# Antibody Fv variants against an ArsR-family regulator

The surface covered by this antibody Fv lay on an ArsR-family transcriptional regulator from Bacillota. It took in a helical patch of small residues flanked by glutamates, a nearby tryptophan and proline, and a strand bearing histidine and tyrosine. All structures and binding outcomes here were model predictions, and experiments might show otherwise.

Target sequence: MSLTRVFRALADETRRQILQLLQEGDLTAGEIAAHFELSWPTISHHLNVLKQAHLVQDYRKGQHIYYSLNTTVFQEVMSWVMALMAERERKKAGEAGRRGKEKQGGEGGCRRKIRARTMLSPGEA

Starting design: VH: EVTLKESGPALVKPTQTLTLTCTFSGFPESFSKISAGWIRQPPGKALEWLANIYQTGKKHYNPSLKNRLTISKDTSKNQVVLTMTNMDPVDTATYYCARLLDLVFAVWGQGTMVTVSS VL: DIQMTQSPSSLSASVGDRVTITCLASEDIDDKVAWYQQKPGKAPKLLIYAADTLQSGVPSRFSGSGSGTDYTLTISSLQPEDFATYYCQQKYSRPFTFGGGTKVEIK

Numbering ran sequentially along each chain. Binder residues are marked VH or VL, and unmarked residues belong to the target. Each round was built on and compared with the template, the best design up to that point.

## Round 1: VH Tyr54 to Leu, VL Arg94 to Phe

Swapping in leucine in place of VH Tyr54 and phenylalanine in place of VL Arg94 left the Fv a stronger predicted binder. VH Leu54 kept the tyrosine's contact with Ala34 and also reached His35. VL Phe94 traded a salt bridge to Glu37 for packing on Ala34. VH Leu103 also settled against Ala34, while VH Asp102 lost its hydrogen bond to the Gly30 backbone.

Surrounding the alanine's methyl group with nonpolar side chains plausibly outweighed the lost polar contacts, though neither swap was tested alone. Both entered the template.

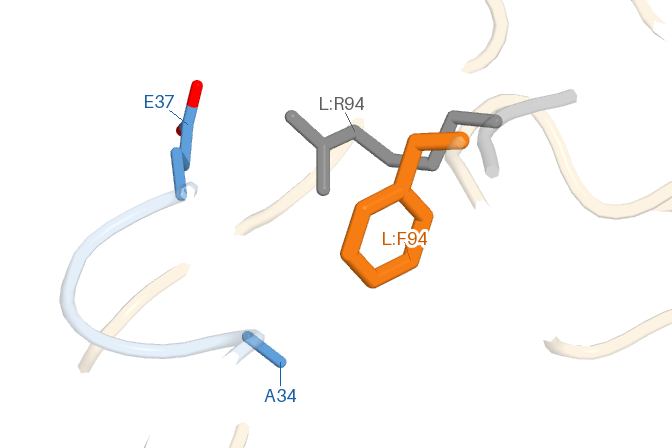
Phenylalanine in place of VL Arg94 near Ala34 and Glu37, with the old side chain gray, the new one orange and target residues blue. Dashes in these pictures mark polar contacts in a single prediction; the description keeps to bonds found in a majority of the models.

## Round 2: VH Thr56 to Ile, VL Lys32 to Tyr, VL Ser56 to Val

Introducing isoleucine in place of VH Thr56, tyrosine in place of VL Lys32 and valine in place of VL Ser56 gave a steep decline in predicted binding. The variant could not be placed reliably on the target.

In the template, VH Thr56 nestled against Leu21, Leu27 and His35, hydrogen-bonding to the histidine. VL Lys32 lay against Trp40, and the VL Ser56 backbone bonded to Gln63. Losing the threonine hydroxyl may have hurt, but the three effects could not be separated. None was kept.

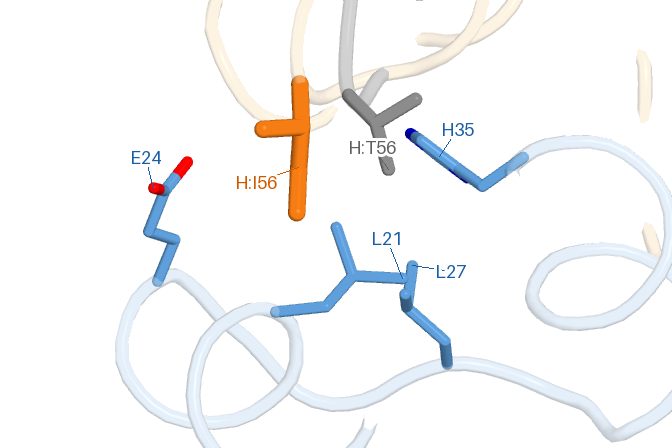
Isoleucine in place of VH Thr56, with Leu21, Glu24, Leu27 and His35.

## Round 3: VH Lys58 to Asn

With asparagine in place of VH Lys58, predicted affinity stood greatly diminished versus the template. The lysine had rested on His35 and Glu37 and formed a salt bridge with the latter. Asparagine, shorter and neutral, probably lacked the reach and charge to do the same. No dependable complex emerged, and lysine stayed.

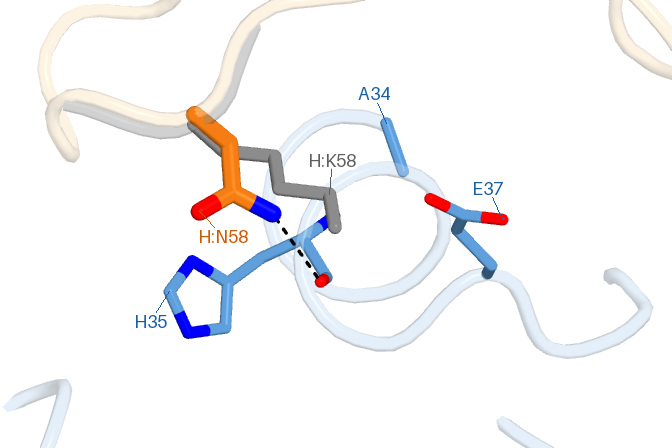
Asparagine in place of VH Lys58, with Ala34, His35 and Glu37.

## Round 4: VH Lys58 to Tyr, VH Leu101 to Phe

Per the model, binding with tyrosine in place of VH Lys58 and phenylalanine in place of VH Leu101 moved downward. VH Tyr58 still leaned on His35 and hydrogen-bonded to its backbone, but the Glu37 contacts were gone. VH Phe101 kept His64 and added Tyr66. The new contacts may not have repaid the lost salt bridge, although either swap could have contributed. Both were dropped.

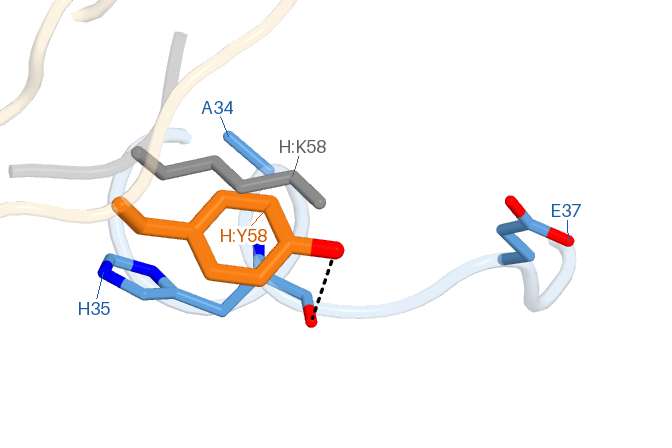
Tyrosine in place of VH Lys58, with Ala34, His35 and Glu37.

## Round 5: VL Tyr92 to Val

The computed result for valine in place of VL Tyr92 was much weaker binding. The tyrosine had packed against Trp40 and hydrogen-bonded to it through the binder's backbone, whereas the variant had no trustworthy pose. A short, branched side chain probably could not cover the broad indole as a ring did. The template kept tyrosine.

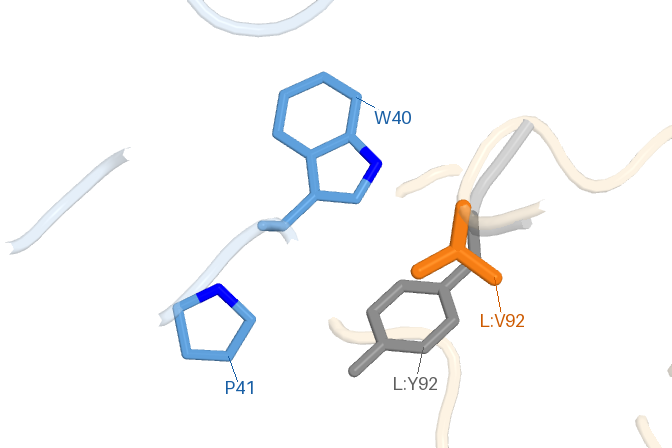
Valine in place of VL Tyr92, overlaid on the template's pose, with Trp40 and Pro41.

## Round 6: VH Gln55 to Arg

Swapping in arginine in place of VH Gln55 left an about equally good predicted binder. Like glutamine, arginine bonded to the Asp26 backbone and lay against Leu27, and it added a salt bridge to Glu31. Hydrogen bonds around Gln63 and His64 also rearranged. The cost of stripping water from the charges may have cancelled the new attraction. Glutamine stayed.

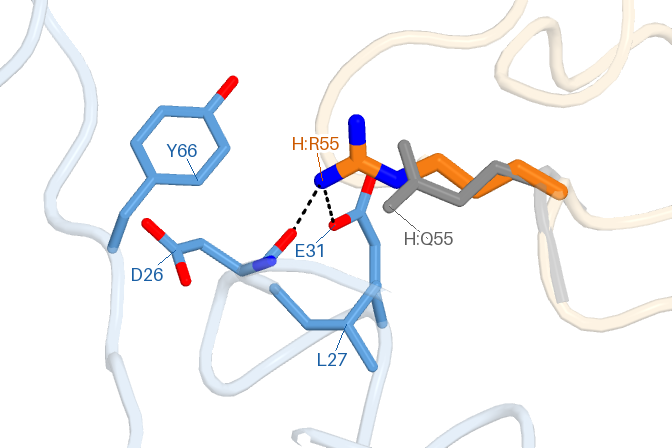
Arginine in place of VH Gln55, with Asp26, Leu27, Glu31 and Tyr66.

## Round 7: VH Leu101 to Thr

Introducing threonine in place of VH Leu101 gave no real shift in predicted binding. Both side chains touched His64, and neighboring VH Asp102 gained a hydrogen bond to that histidine. The position apparently did not need a large hydrophobic group. The template was unchanged.

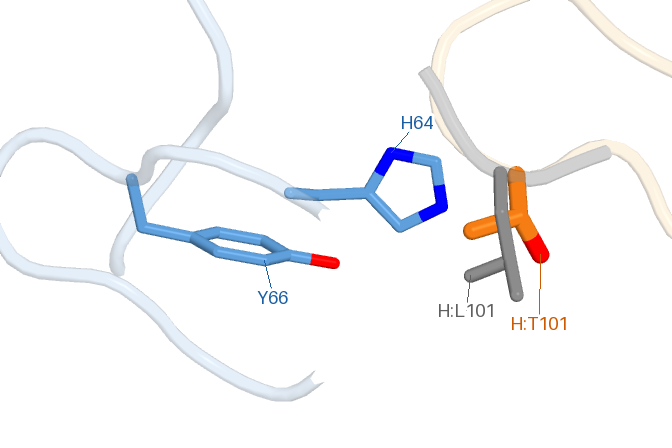
Threonine in place of VH Leu101, with His64 and Tyr66.

## Round 8: VH Leu54 to Ile, VL Lys91 to Tyr, VL Tyr92 to Trp

With isoleucine in place of VH Leu54, tyrosine in place of VL Lys91 and tryptophan in place of VL Tyr92, predicted affinity improved over the template. VH Ile54 held the same Ala34 and His35 contacts. VL Tyr91 grazed Trp40, as the lysine had, and also Leu38. VL Trp92 preserved the Trp40 interactions and extended to Pro41.

Elsewhere, VH Asp102 regained its Gly30 bond and VL Phe94 met Leu38, while some packing on His35, Glu37 and Gln63 was lost. A more aromatic, less charged surface near Trp40 may have helped. All three swaps were carried forward.

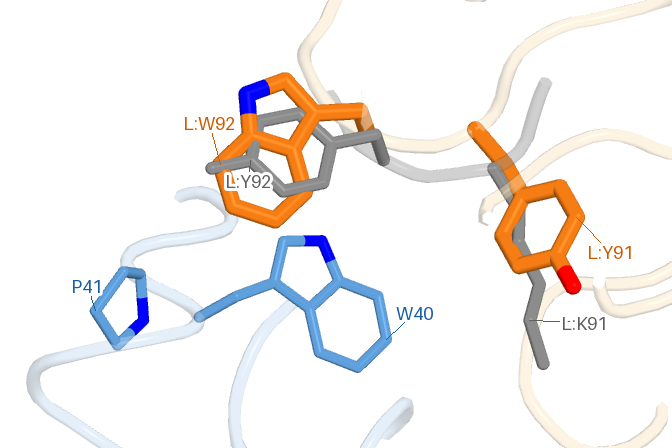
Tryptophan in place of VL Tyr92 and tyrosine in place of VL Lys91, with Trp40 and Pro41.

## Round 9: VH Gly57 to Asp, VL Trp92 to Tyr

Per the model, binding with aspartate in place of VH Gly57 and tyrosine in place of VL Trp92 moved neither clearly up nor down. VH position 57 made no lasting target contact in either form. VL Tyr92 gave up Pro41 but retained Trp40, seemingly the more important partner. Neither swap was adopted.

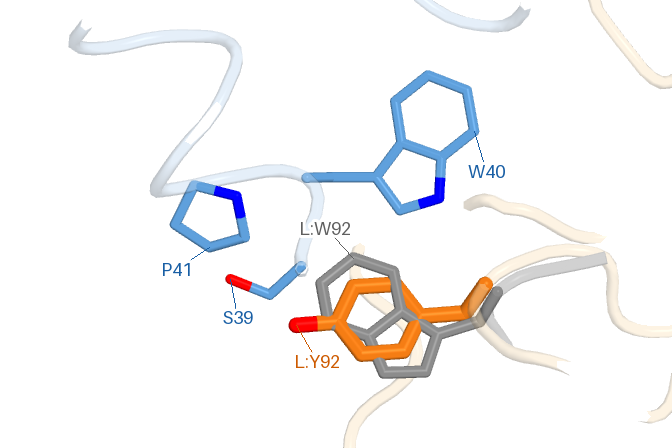
Tyrosine in place of VL Trp92, with Ser39, Trp40 and Pro41.

## Round 10: VH Leu101 to Thr, VH Asp102 to Arg, VL Phe94 to Leu

The computed result for threonine in place of VH Leu101, arginine in place of VH Asp102 and leucine in place of VL Phe94 was far weaker binding. No convincing complex formed.

VH Asp102 had hydrogen-bonded to Thr28 and the Gly30 backbone and, like VH Leu101, touched His64. VL Phe94 had rested on Leu38. Since the threonine was tolerated alone, suspicion fell on the bulky charge reversal, with the lost ring possibly contributing. The template stood.

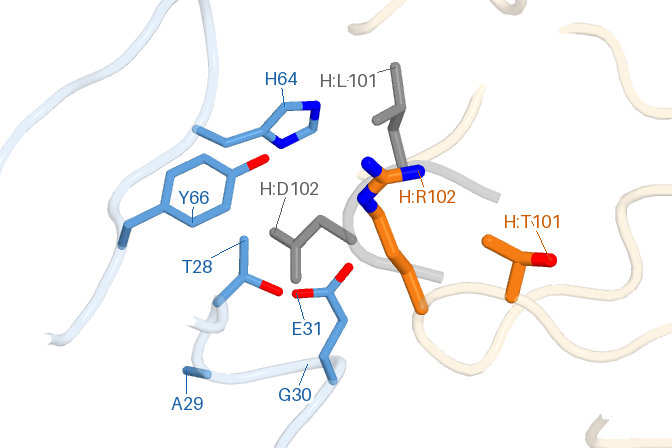
Arginine in place of VH Asp102 and threonine in place of VH Leu101, with Thr28, Gly30, Glu31 and His64.

## Round 11: VL Trp92 to Leu, VL Ser93 to Glu, VL Phe94 to Tyr

Swapping in leucine in place of VL Trp92, glutamate in place of VL Ser93 and tyrosine in place of VL Phe94 left a much weaker predicted binder. This loop had faced Leu38, Trp40 and Pro41. In a different pose, it now met Tyr59, Arg60 and Lys61, with a salt bridge from VL Glu93 to Arg60. Removing the ring that covered Trp40 may have helped dislodge it. The variant was set aside.

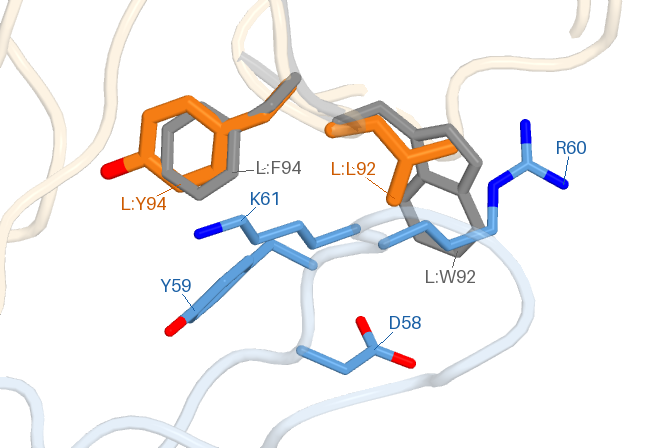
Leucine in place of VL Trp92 and tyrosine in place of VL Phe94, with the template overlaid on the variant's pose near Asp58, Tyr59, Arg60 and Lys61.

## Round 12: VL Trp92 to Tyr

Introducing tyrosine in place of VL Trp92 alone gave essentially no shift in predicted binding. The Trp40 interactions survived and only Pro41 was lost. Either ring therefore seemed sufficient, suggesting that tryptophan alone did not explain the gain in round 8. The template retained tryptophan.

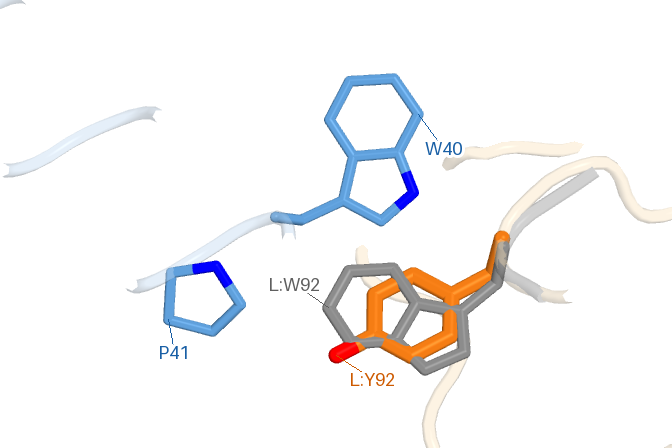
Tyrosine in place of VL Trp92, with Trp40 and Pro41.

## Round 13: VH Gln55 to His, VH Leu103 to Asn, VL Ser93 to Ile

With histidine in place of VH Gln55, asparagine in place of VH Leu103 and isoleucine in place of VL Ser93, predicted affinity was sharply diminished. The variant's placement was uncertain.

VH Gln55 had engaged Asp26 and Leu27, VH Leu103 had spanned Gly30, Ala34 and Trp40, and VL Ser93 had only brushed Leu38. A polar amide on the leucine's nonpolar patch was a plausible cause, though not an isolated one. Nothing was carried forward.

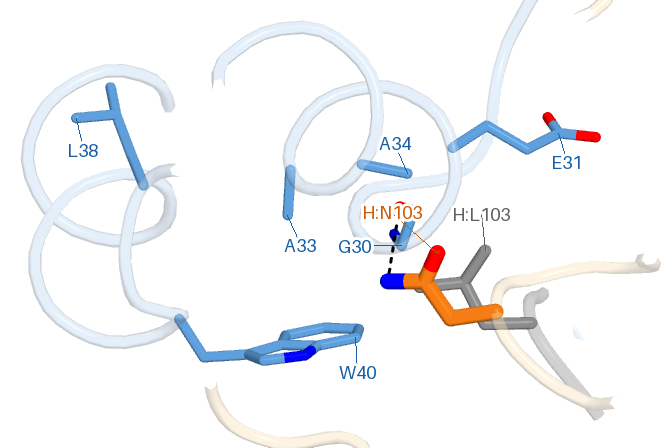
Asparagine in place of VH Leu103, with Gly30, Ala34, Leu38 and Trp40.

## Round 14: VH Leu101 to His, VH Val104 to Ala, VL Trp92 to Tyr

Per the model, binding with histidine in place of VH Leu101, alanine in place of VH Val104 and tyrosine in place of VL Trp92 stayed about level. VH His101 kept the His64 contact and added a hydrogen bond to Tyr66. VH position 104 had no consistent target partner, VL Tyr92 again held Trp40 without Pro41, and VH Thr56 regained packing on His35. The main contacts appeared intact, and the template stayed as it was.

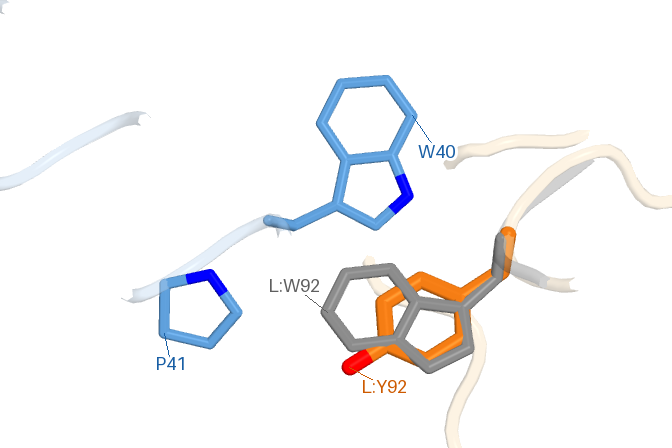
Tyrosine in place of VL Trp92, beside Trp40 and Pro41.

## Round 15: VH Asp102 to Ser

The computed result for serine in place of VH Asp102 was far weaker binding. No reliable pose remained. The aspartate had bonded to Thr28 and the Gly30 backbone at the start of a helix, where free amide groups generally welcome a carboxylate. Serine was probably too short, and lacked the charge, to fill that role. Aspartate was kept.

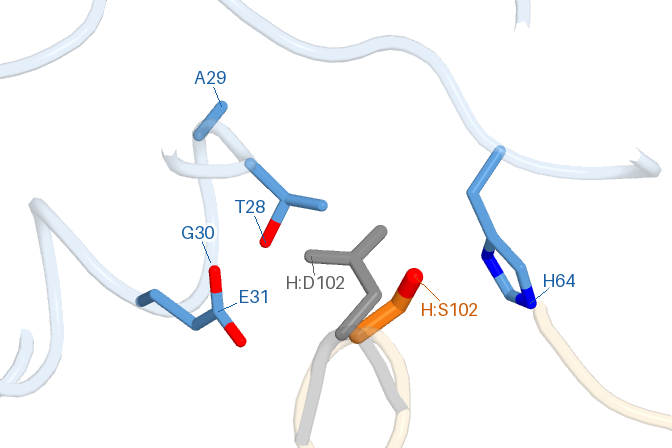
Serine in place of VH Asp102, overlaid on the template's pose, with Thr28, Gly30 and His64.

## Round 16: VH His60 to Ile

Swapping in isoleucine in place of VH His60 left the Fv a stronger predicted binder. Histidine had pressed against Ala34 and bonded to its backbone, whereas isoleucine hardly reached it.

Nearby, packing was gained between VH Gln55 and Glu31, VH Thr56 and His35, and VH Lys58 and Glu37. The hydrogen bonds from VH Gln55 to Asp26 and VL Trp92 to Trp40 disappeared, as did the VL Phe94 contact with Leu38. The VH loop may have settled more comfortably, but the contacts did not clearly explain the gain. The swap was kept.

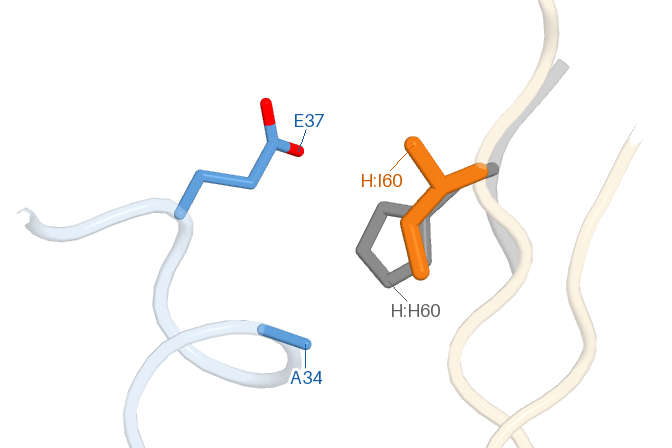
Isoleucine in place of VH His60, with Ala34 and Glu37.

## The design with VH Ile54 and Ile60 and VL Tyr91, Trp92 and Phe94

The round 16 variant was the best overall and ranked far above the start in predicted binding. Its interface was modelled with moderate confidence.

Final design: VH: EVTLKESGPALVKPTQTLTLTCTFSGFPESFSKISAGWIRQPPGKALEWLANIIQTGKKIYNPSLKNRLTISKDTSKNQVVLTMTNMDPVDTATYYCARLLDLVFAVWGQGTMVTVSS VL: DIQMTQSPSSLSASVGDRVTITCLASEDIDDKVAWYQQKPGKAPKLLIYAADTLQSGVPSRFSGSGSGTDYTLTISSLQPEDFATYYCQQYWSFPFTFGGGTKVEIK

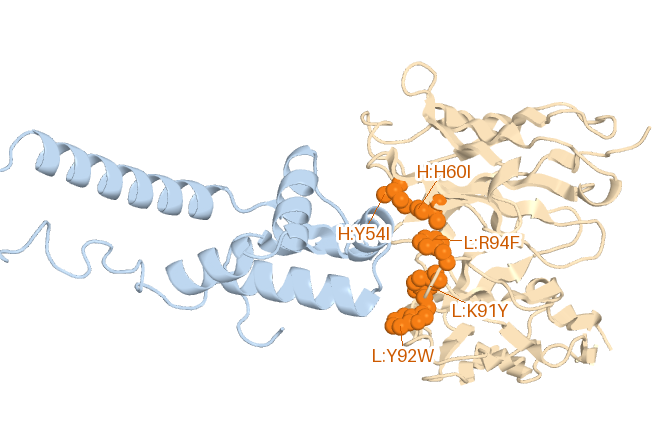
The whole final complex, with the target pale blue, the binder pale orange and side chains that differ from the start as orange spheres.

## What the target wanted from a binder

The predictions favored nonpolar cover over Gly30, Ala34 and Trp40, supplied by VH Ile54, VH Leu103, VL Tyr91 and VL Phe94, although these positions were only varied in combination. The clearest preferences were an aromatic ring at VL 92 against Trp40, aspartate at VH 102 by Thr28 and Gly30, and lysine at VH 58 reaching Glu37. Isoleucine was favored over histidine at VH 60.

There was latitude at VH 101, which accepted threonine or histidine, and at VH 55, which accepted arginine, but extra polar contacts there brought no predicted gain. The predictions argued against short replacements at VL 92, VH 58 and VH 102. Less directly, they also argued against a positive charge at VH 102, a polar residue at VH 103 and loss of the VH Thr56 hydroxyl.